Researcher: The target is the putative catalytic core domain-containing protein of the bacterial NTP pyrophosphohydrolase MazG.

Target sequence: MNKVELYKFAIERYGDEAQVNQGIEEMAELIQAINKFRRNPCAETLKGIAEEIADVEIMLEQYKIIFGATLPVNRIKSNKLQRLAERLGVKDYD

Starting nanobody, numbered sequentially along its chain: QVQLQESGGGLVQPGGSLRLSCAASGTILSLNTTGWYRQAPGKERELVASITSYGARNYAESVEGRFTISRDNVKNTLYLQMNSLKPEDTAMYYCRDSKSGSWGQGTQVTVSS

This is the structural model for those sequences.
Amino acid sequence: MNKVELYKFAIERYGDEAQVNQGIEEMAELIQAINKFRRNPCAETLKGIAEEIADVEIMLEQYKIIFGATLPVNRIKSNKLQRLAERLGVKDYD
Amino acid sequence: QVQLQESGGGLVQPGGSLRLSCAASGTILSLNTTGWYRQAPGKERELVASITSYGARNYAESVEGRFTISRDNVKNTLYLQMNSLKPEDTAMYYCRDSKSGSWGQGTQVTVSS
Repeated sequence: MNKVELYKFAIERYGDEAQVNQGIEEMAELIQAINKFRRNPCAETLKGIAEEIADVEIMLEQYKIIFGATLPVNRIKSNKLQRLAERLGVKDYD
Repeated sequence: QVQLQESGGGLVQPGGSLRLSCAASGTILSLNTTGWYRQAPGKERELVASITSYGARNYAESVEGRFTISRDNVKNTLYLQMNSLKPEDTAMYYCRDSKSGSWGQGTQVTVSS
């Protein structure tokens, strides 16, 4: 079972309503983790940011499946990255 | 009181087509993700196709391009159009509603020459 198959299974198992709500919660937790680190920079608060980034990334992959948005997100990201490179004067990036 | 009733299975030759139906009562299929699973003898039940409350349709790689899931919100019925059927598609097919967590009783699909 690959990652995409796992996400499709989780969405059907728990329902899209629950997974959307979970992603909202994880995004709020990331906001909180960043604020905690800025108030008290240490190994523990930095680890907290990494944990919440990972949670948000997982939930965003599920959002693309729930909303049927995988292809349009890829296209939009590609366009936005090209415009960013142009603003920065970068001709090649990887 | 949630009831899911599958129908439309049967015996079909390889390359044939079948359309499965799942009529639902006591739940509204459009309010969450609903899907079709299948279980072949000696195998675990696997997700074949699903459709979210936002209308996104998703398929197992093994059926992509051959099967189409759809939902009639007025009739509260889930469909699976199965084309280009293969012997490995032989299984009991179940619908599931993620809102209620309920399963149907299943309908048998047998693909044999």

Modeller: All structures and binding outcomes here come from computation rather than measurement.

Researcher: What does S53Q do in the binder's CDR2?

Modeller: Predicted affinity rises. S53 hydrogen-bonds to target D16 through both backbone and side chain. Glutamine keeps those bonds and also rests against D16, while binder Y54 loses its contact with that residue. The longer side chain probably covers the aspartate better without sacrificing polar bonding. This variant becomes the parent sequence.

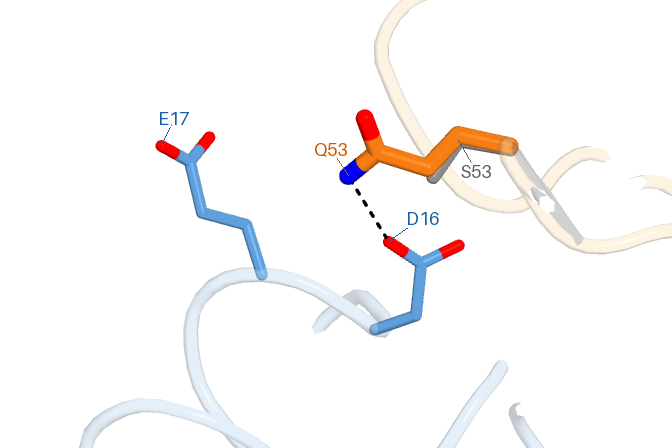
S53Q beside target D16 and E17, with the old side chain gray, the new one orange and target residues blue. Each close-up shows one of several predicted models, with close polar atoms joined by dashes; some don't hold up in repeat predictions, and the text doesn't count them.

Researcher: What about T34K in CDR1?

Modeller: The modelled interface deteriorates sharply, so T34 stays. Threonine and lysine alike only graze target E12, and no salt bridge appears. Meanwhile, binder Y37 loses contact with target F9, and binder R96 loses its hydrogen bond to the target's R13 backbone. The long lysine may unsettle its neighbours while offering nothing in return.

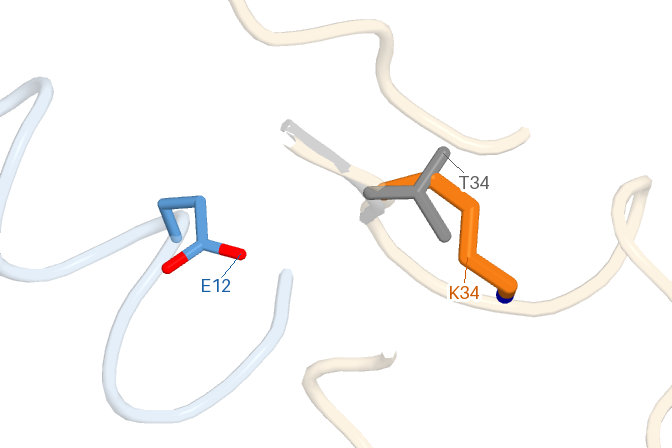
T34K in the binder, shown with target E12.

Researcher: Suppose L31M and N32G in CDR1 are combined with R96S in CDR3.

Modeller: That is a poorer predicted binder, and it is set aside. Serine still hydrogen-bonds to target E12, but lacks arginine's salt bridge to it and bonds to the E12 and R13 backbone. Glycine gives up N32's contact with target G15 and its bond to the D16 backbone, and binder T33's backbone lets go of D16. M31 finds no lasting partner. Either loop's losses could explain the decline.

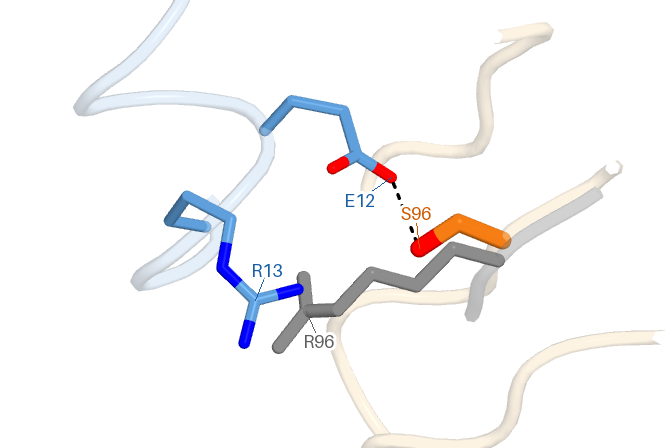
R96S alongside target E12 and R13.

Researcher: How do T52N, Y54M and Y59Q fare together in CDR2?

Modeller: Computed binding goes down steeply, and the parent sequence stands. There, T52 touches target D16 and I66 and hydrogen-bonds to the I66 backbone, Y54 lies against target I66 and F67, and the Y59 backbone bonds to target K8. The variant cannot be placed reliably, so its contacts are unknown. A poorer fit to the hydrophobic patch is plausible, but no single mutation can be blamed.

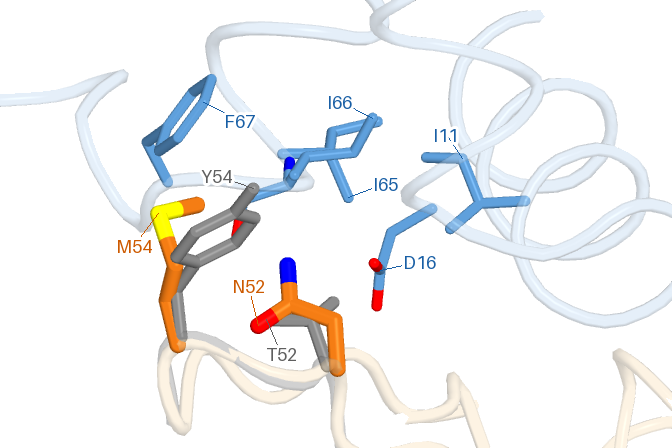
Y54M and T52N overlaid on the parent's pose, with target I11, D16, I65, I66 and F67.

Researcher: And G35S, in CDR1?

Modeller: Predicted affinity is essentially unchanged. Glycine hardly reaches target E12, whereas serine sits against it and forms a hydrogen bond. However, the bond from binder Y59's backbone to target K8 disappears, perhaps cancelling the gain. The parent sequence keeps G35.

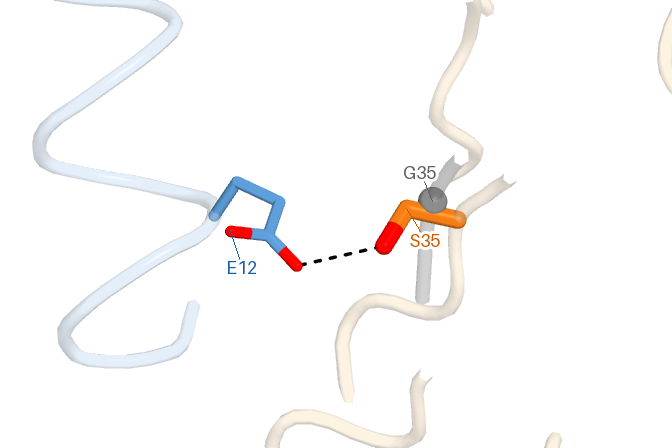
G35S next to target E12.

Researcher: What happens with L31R and N32H in CDR1, plus the reversion Q53S?

Modeller: Predicted affinity falls, and none of them is kept. R31 makes no stable contact, despite the acidic target E17 nearby. Histidine only brushes target D16, losing asparagine's bond to that backbone and its contact with G15. Serine keeps the hydrogen bonds to D16 but no longer nestles against it, and binder Y54 resumes that contact. Since S53Q helps on its own, reversing it probably accounts for some of the loss.

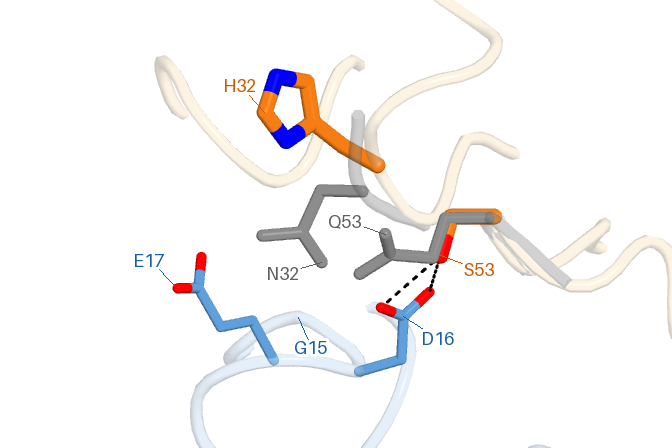
Q53S and N32H near target G15, D16 and E17.

Researcher: What comes of N32V and G35A in CDR1 with Y59G in CDR2?

Modeller: This variant is a far poorer predicted binder and is dropped. It has no dependable docked arrangement, so I can only reason from the parent. Valine cannot reproduce N32's side-chain hydrogen bond to the target's D16 backbone, and glycine at 59 might loosen the backbone that meets target K8. The effect of alanine, near target E12, cannot be separated out.

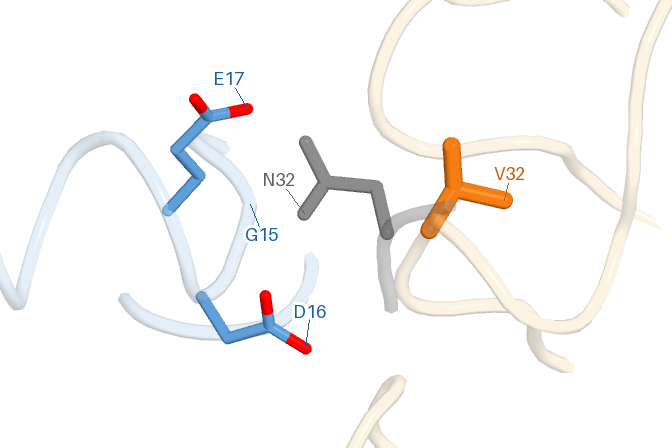
N32V with target G15, D16 and E17.

Researcher: Take N32S and T33V in CDR1, with Y54F in CDR2.

Modeller: The modelled interface deteriorates badly, and the parent sequence is retained. T33 touches target E12 and hydrogen-bonds to both the side chain and backbone of D16. Valine has a similar shape but no hydroxyl, which may be costly beside a carboxylate. Serine also shortens the reach toward the D16 backbone, while phenylalanine retains the ring that meets target I66 and F67. With the variant's placement uncertain, each mutation's share is unknown.

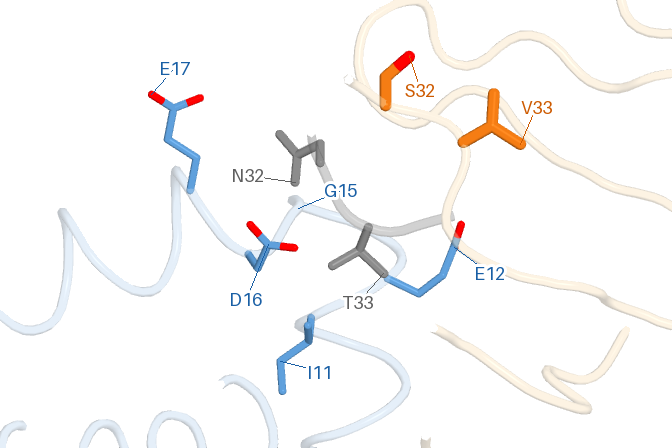
T33V and N32S superimposed on the parent's pose, with target I11, E12, G15, D16 and E17.

Researcher: How does A56M in CDR2 compare?

Modeller: Predicted affinity falls a long way, so alanine remains. A56 sits at the edge of contact with target I65, I66, F67 and G68. Methionine might seem suited to such a hydrophobic surface, yet no convincing complex emerges. There may be too little room for it.

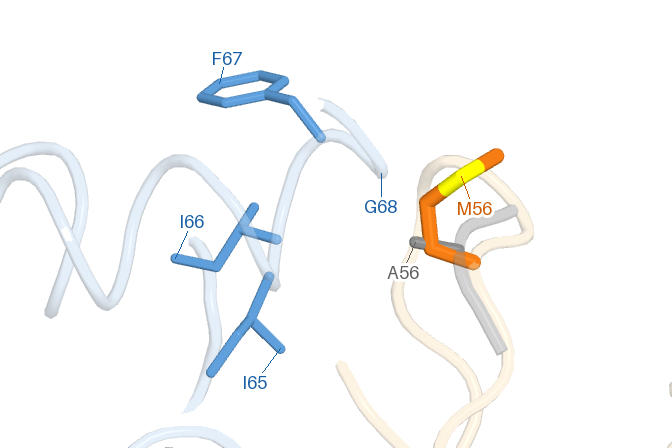
A56M facing target I65, I66, F67 and G68.

Researcher: What about L31D, N32D and G35A, all in CDR1?

Modeller: Computed binding goes up, and all three join the parent sequence. Alanine's methyl group settles against target E12, which glycine scarcely reached. D32 preserves asparagine's contact with target G15 and its bond to the D16 backbone, despite bringing like charges together. D31 has no consistent partner, and binder Q53 gains a hydrogen bond to target E17. The added packing and bonding may outweigh the repulsion, though the credit belongs to the set.

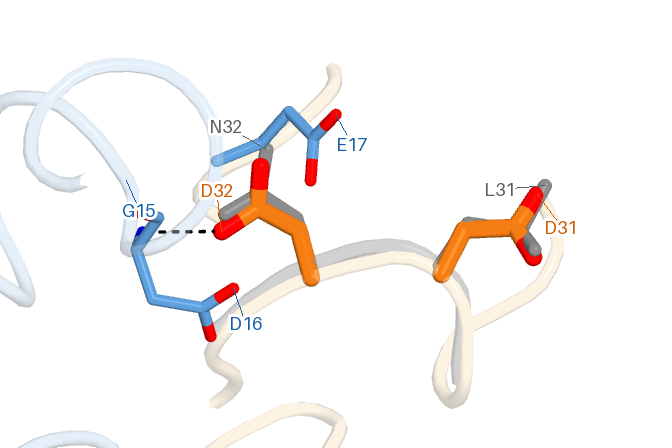
N32D and L31D beside target G15, D16 and E17.

Researcher: And D32Y in CDR1 paired with N58Q in CDR2?

Modeller: The pair gives a much poorer predicted binder and is discarded. In the parent, D32 fits against target G15 and the D16 backbone, and N58 touches target K8. No trustworthy geometry shows what replaces these contacts. Tyrosine could be too bulky so close to the target's backbone, but glutamine may also contribute.

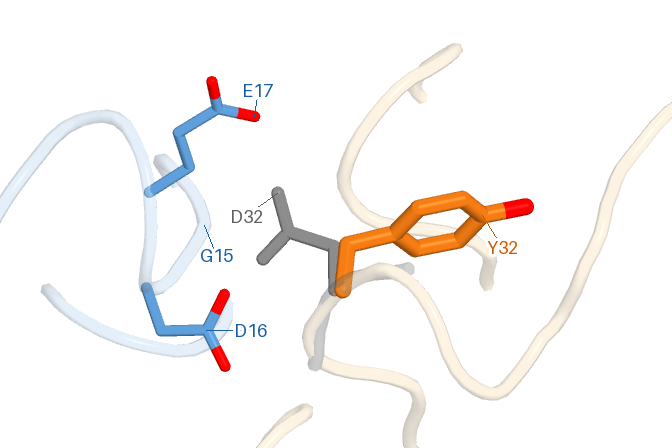
D32Y shown with target G15, D16 and E17.

Researcher: What do S50G and N58L do in CDR2?

Modeller: The modelled interface improves, and both are carried forward. Leucine keeps the contact with target K8 and extends to I65, plausibly because it suits both lysine's hydrocarbon stem and the nonpolar isoleucine. Glycine gives up only serine's marginal contact with target E12, and binder framework residue L47 gains contact with K8. Neither mutation is seen alone, so their contributions remain entangled.

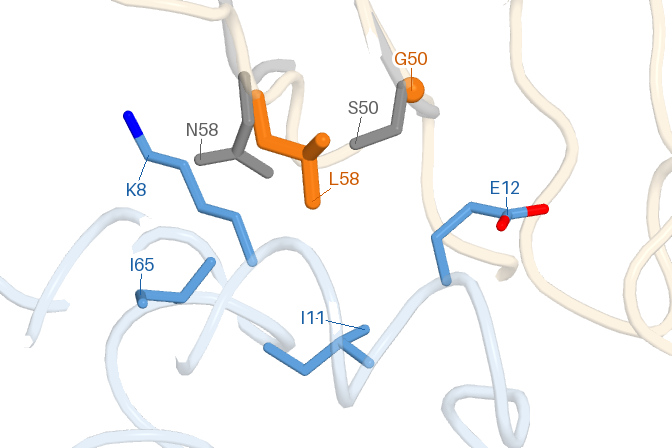
N58L and S50G with target K8, I11, E12 and I65.

Researcher: Consider Y54M in CDR2 with R96E in CDR3.

Modeller: Computed binding goes down heavily, leaving the parent sequence as it is. R96 forms a salt bridge with target E12, so glutamate would be expected to turn attraction into repulsion, even with the positive target R13 nearby. Methionine also removes the aromatic ring from target I66 and F67. Either could matter, and the variant's position is too uncertain to tell.

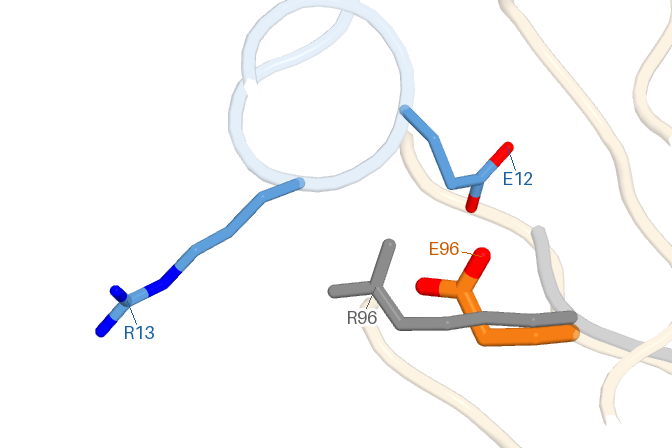
R96E near target E12 and R13.

Researcher: How about D32E and T33D in CDR1?

Modeller: Predicted affinity falls sharply, and neither is adopted. Both parent residues hydrogen-bond to target D16, and T33 also lies against E12. The new contacts cannot be resolved, but adding a carboxylate between those target acids, while lengthening the one at 32, probably brings repulsion and disrupts the bonding geometry.

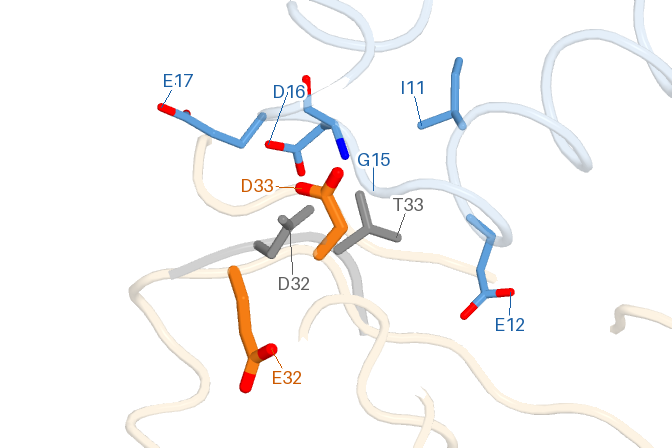
T33D and D32E laid onto the parent's pose, with target I11, E12, G15, D16 and E17.

Researcher: What is the effect of A35V in CDR1?

Modeller: The modelled interface deteriorates, so A35 stays. Valine still touches target E12, but binder T33 loses contact with E12, binder Y37 with target F9, and binder L47 with target K8. The site seems to accommodate alanine or serine, whereas a branched side chain may push the neighbouring surfaces apart.

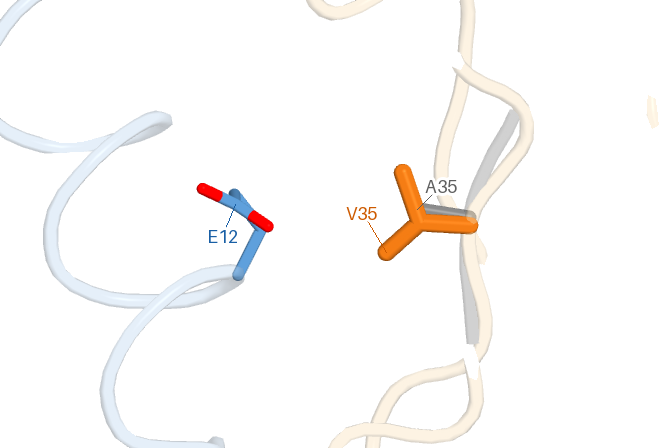
A35V beside target E12.

Researcher: And T33N alone, in the same loop?

Modeller: It is a far poorer predicted binder, and T33 is kept. Threonine rests on target E12 while hydrogen-bonding to D16, and with asparagine no reliable binding mode appears. Polarity alone is apparently insufficient: threonine's compact shape and the position of its hydroxyl probably both matter.

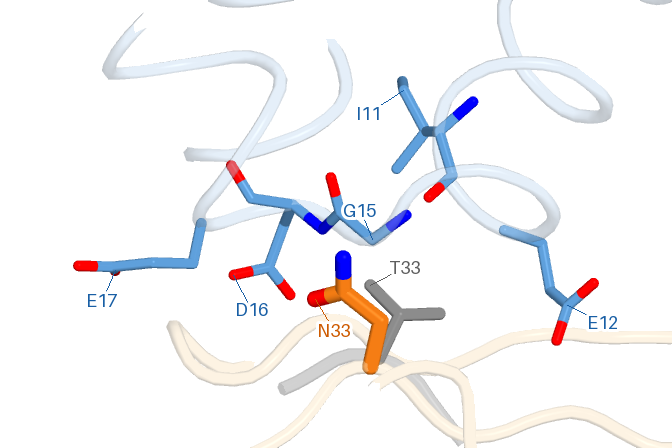
T33N overlaid on the parent's pose, with target I11, E12, G15, D16 and E17.

Researcher: Which design comes out best overall?

Modeller: The one carrying L31D, N32D, G35A, S50G, S53Q and N58L. It is a far better predicted binder than the start, and its interface is modelled with confidence.

Final sequence: QVQLQESGGGLVQPGGSLRLSCAASGTILSDDTTAWYRQAPGKERELVAGITQYGARLYAESVEGRFTISRDNVKNTLYLQMNSLKPEDTAMYYCRDSKSGSWGQGTQVTVSS

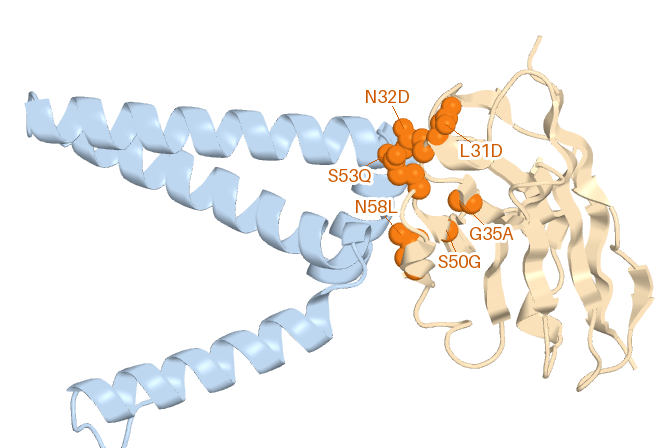
The whole final complex, with the target pale blue, the binder pale orange and side chains that differ from the start as orange spheres.

Researcher: So what does this target want from a binder?

Modeller: The predictions favor well-placed polar groups around its acidic residues. Target D16 is held by threonine at binder position 33, glutamine at 53, which can also reach target E17, and aspartate or asparagine at 32. Target E12 is met by the binder's R96 salt bridge, hydrogen bonds from Y37 and S98, and a small residue such as alanine at 35.

On the more hydrophobic surface, they favor keeping binder T52 and aromatic Y54 at the target's I66 and F67 patch. Leucine at 58, introduced together with glycine at 50, spans target K8 and I65, while binder L47 and the Y59 backbone also engage K8.

The single mutations argue against lysine at 34, valine at 35, methionine at 56 and asparagine at 33. Less directly, the combined variants warn against bulky rings at 32 and acidic residues at 33 or 96. Near this target's acids, fit appears to matter as much as charge.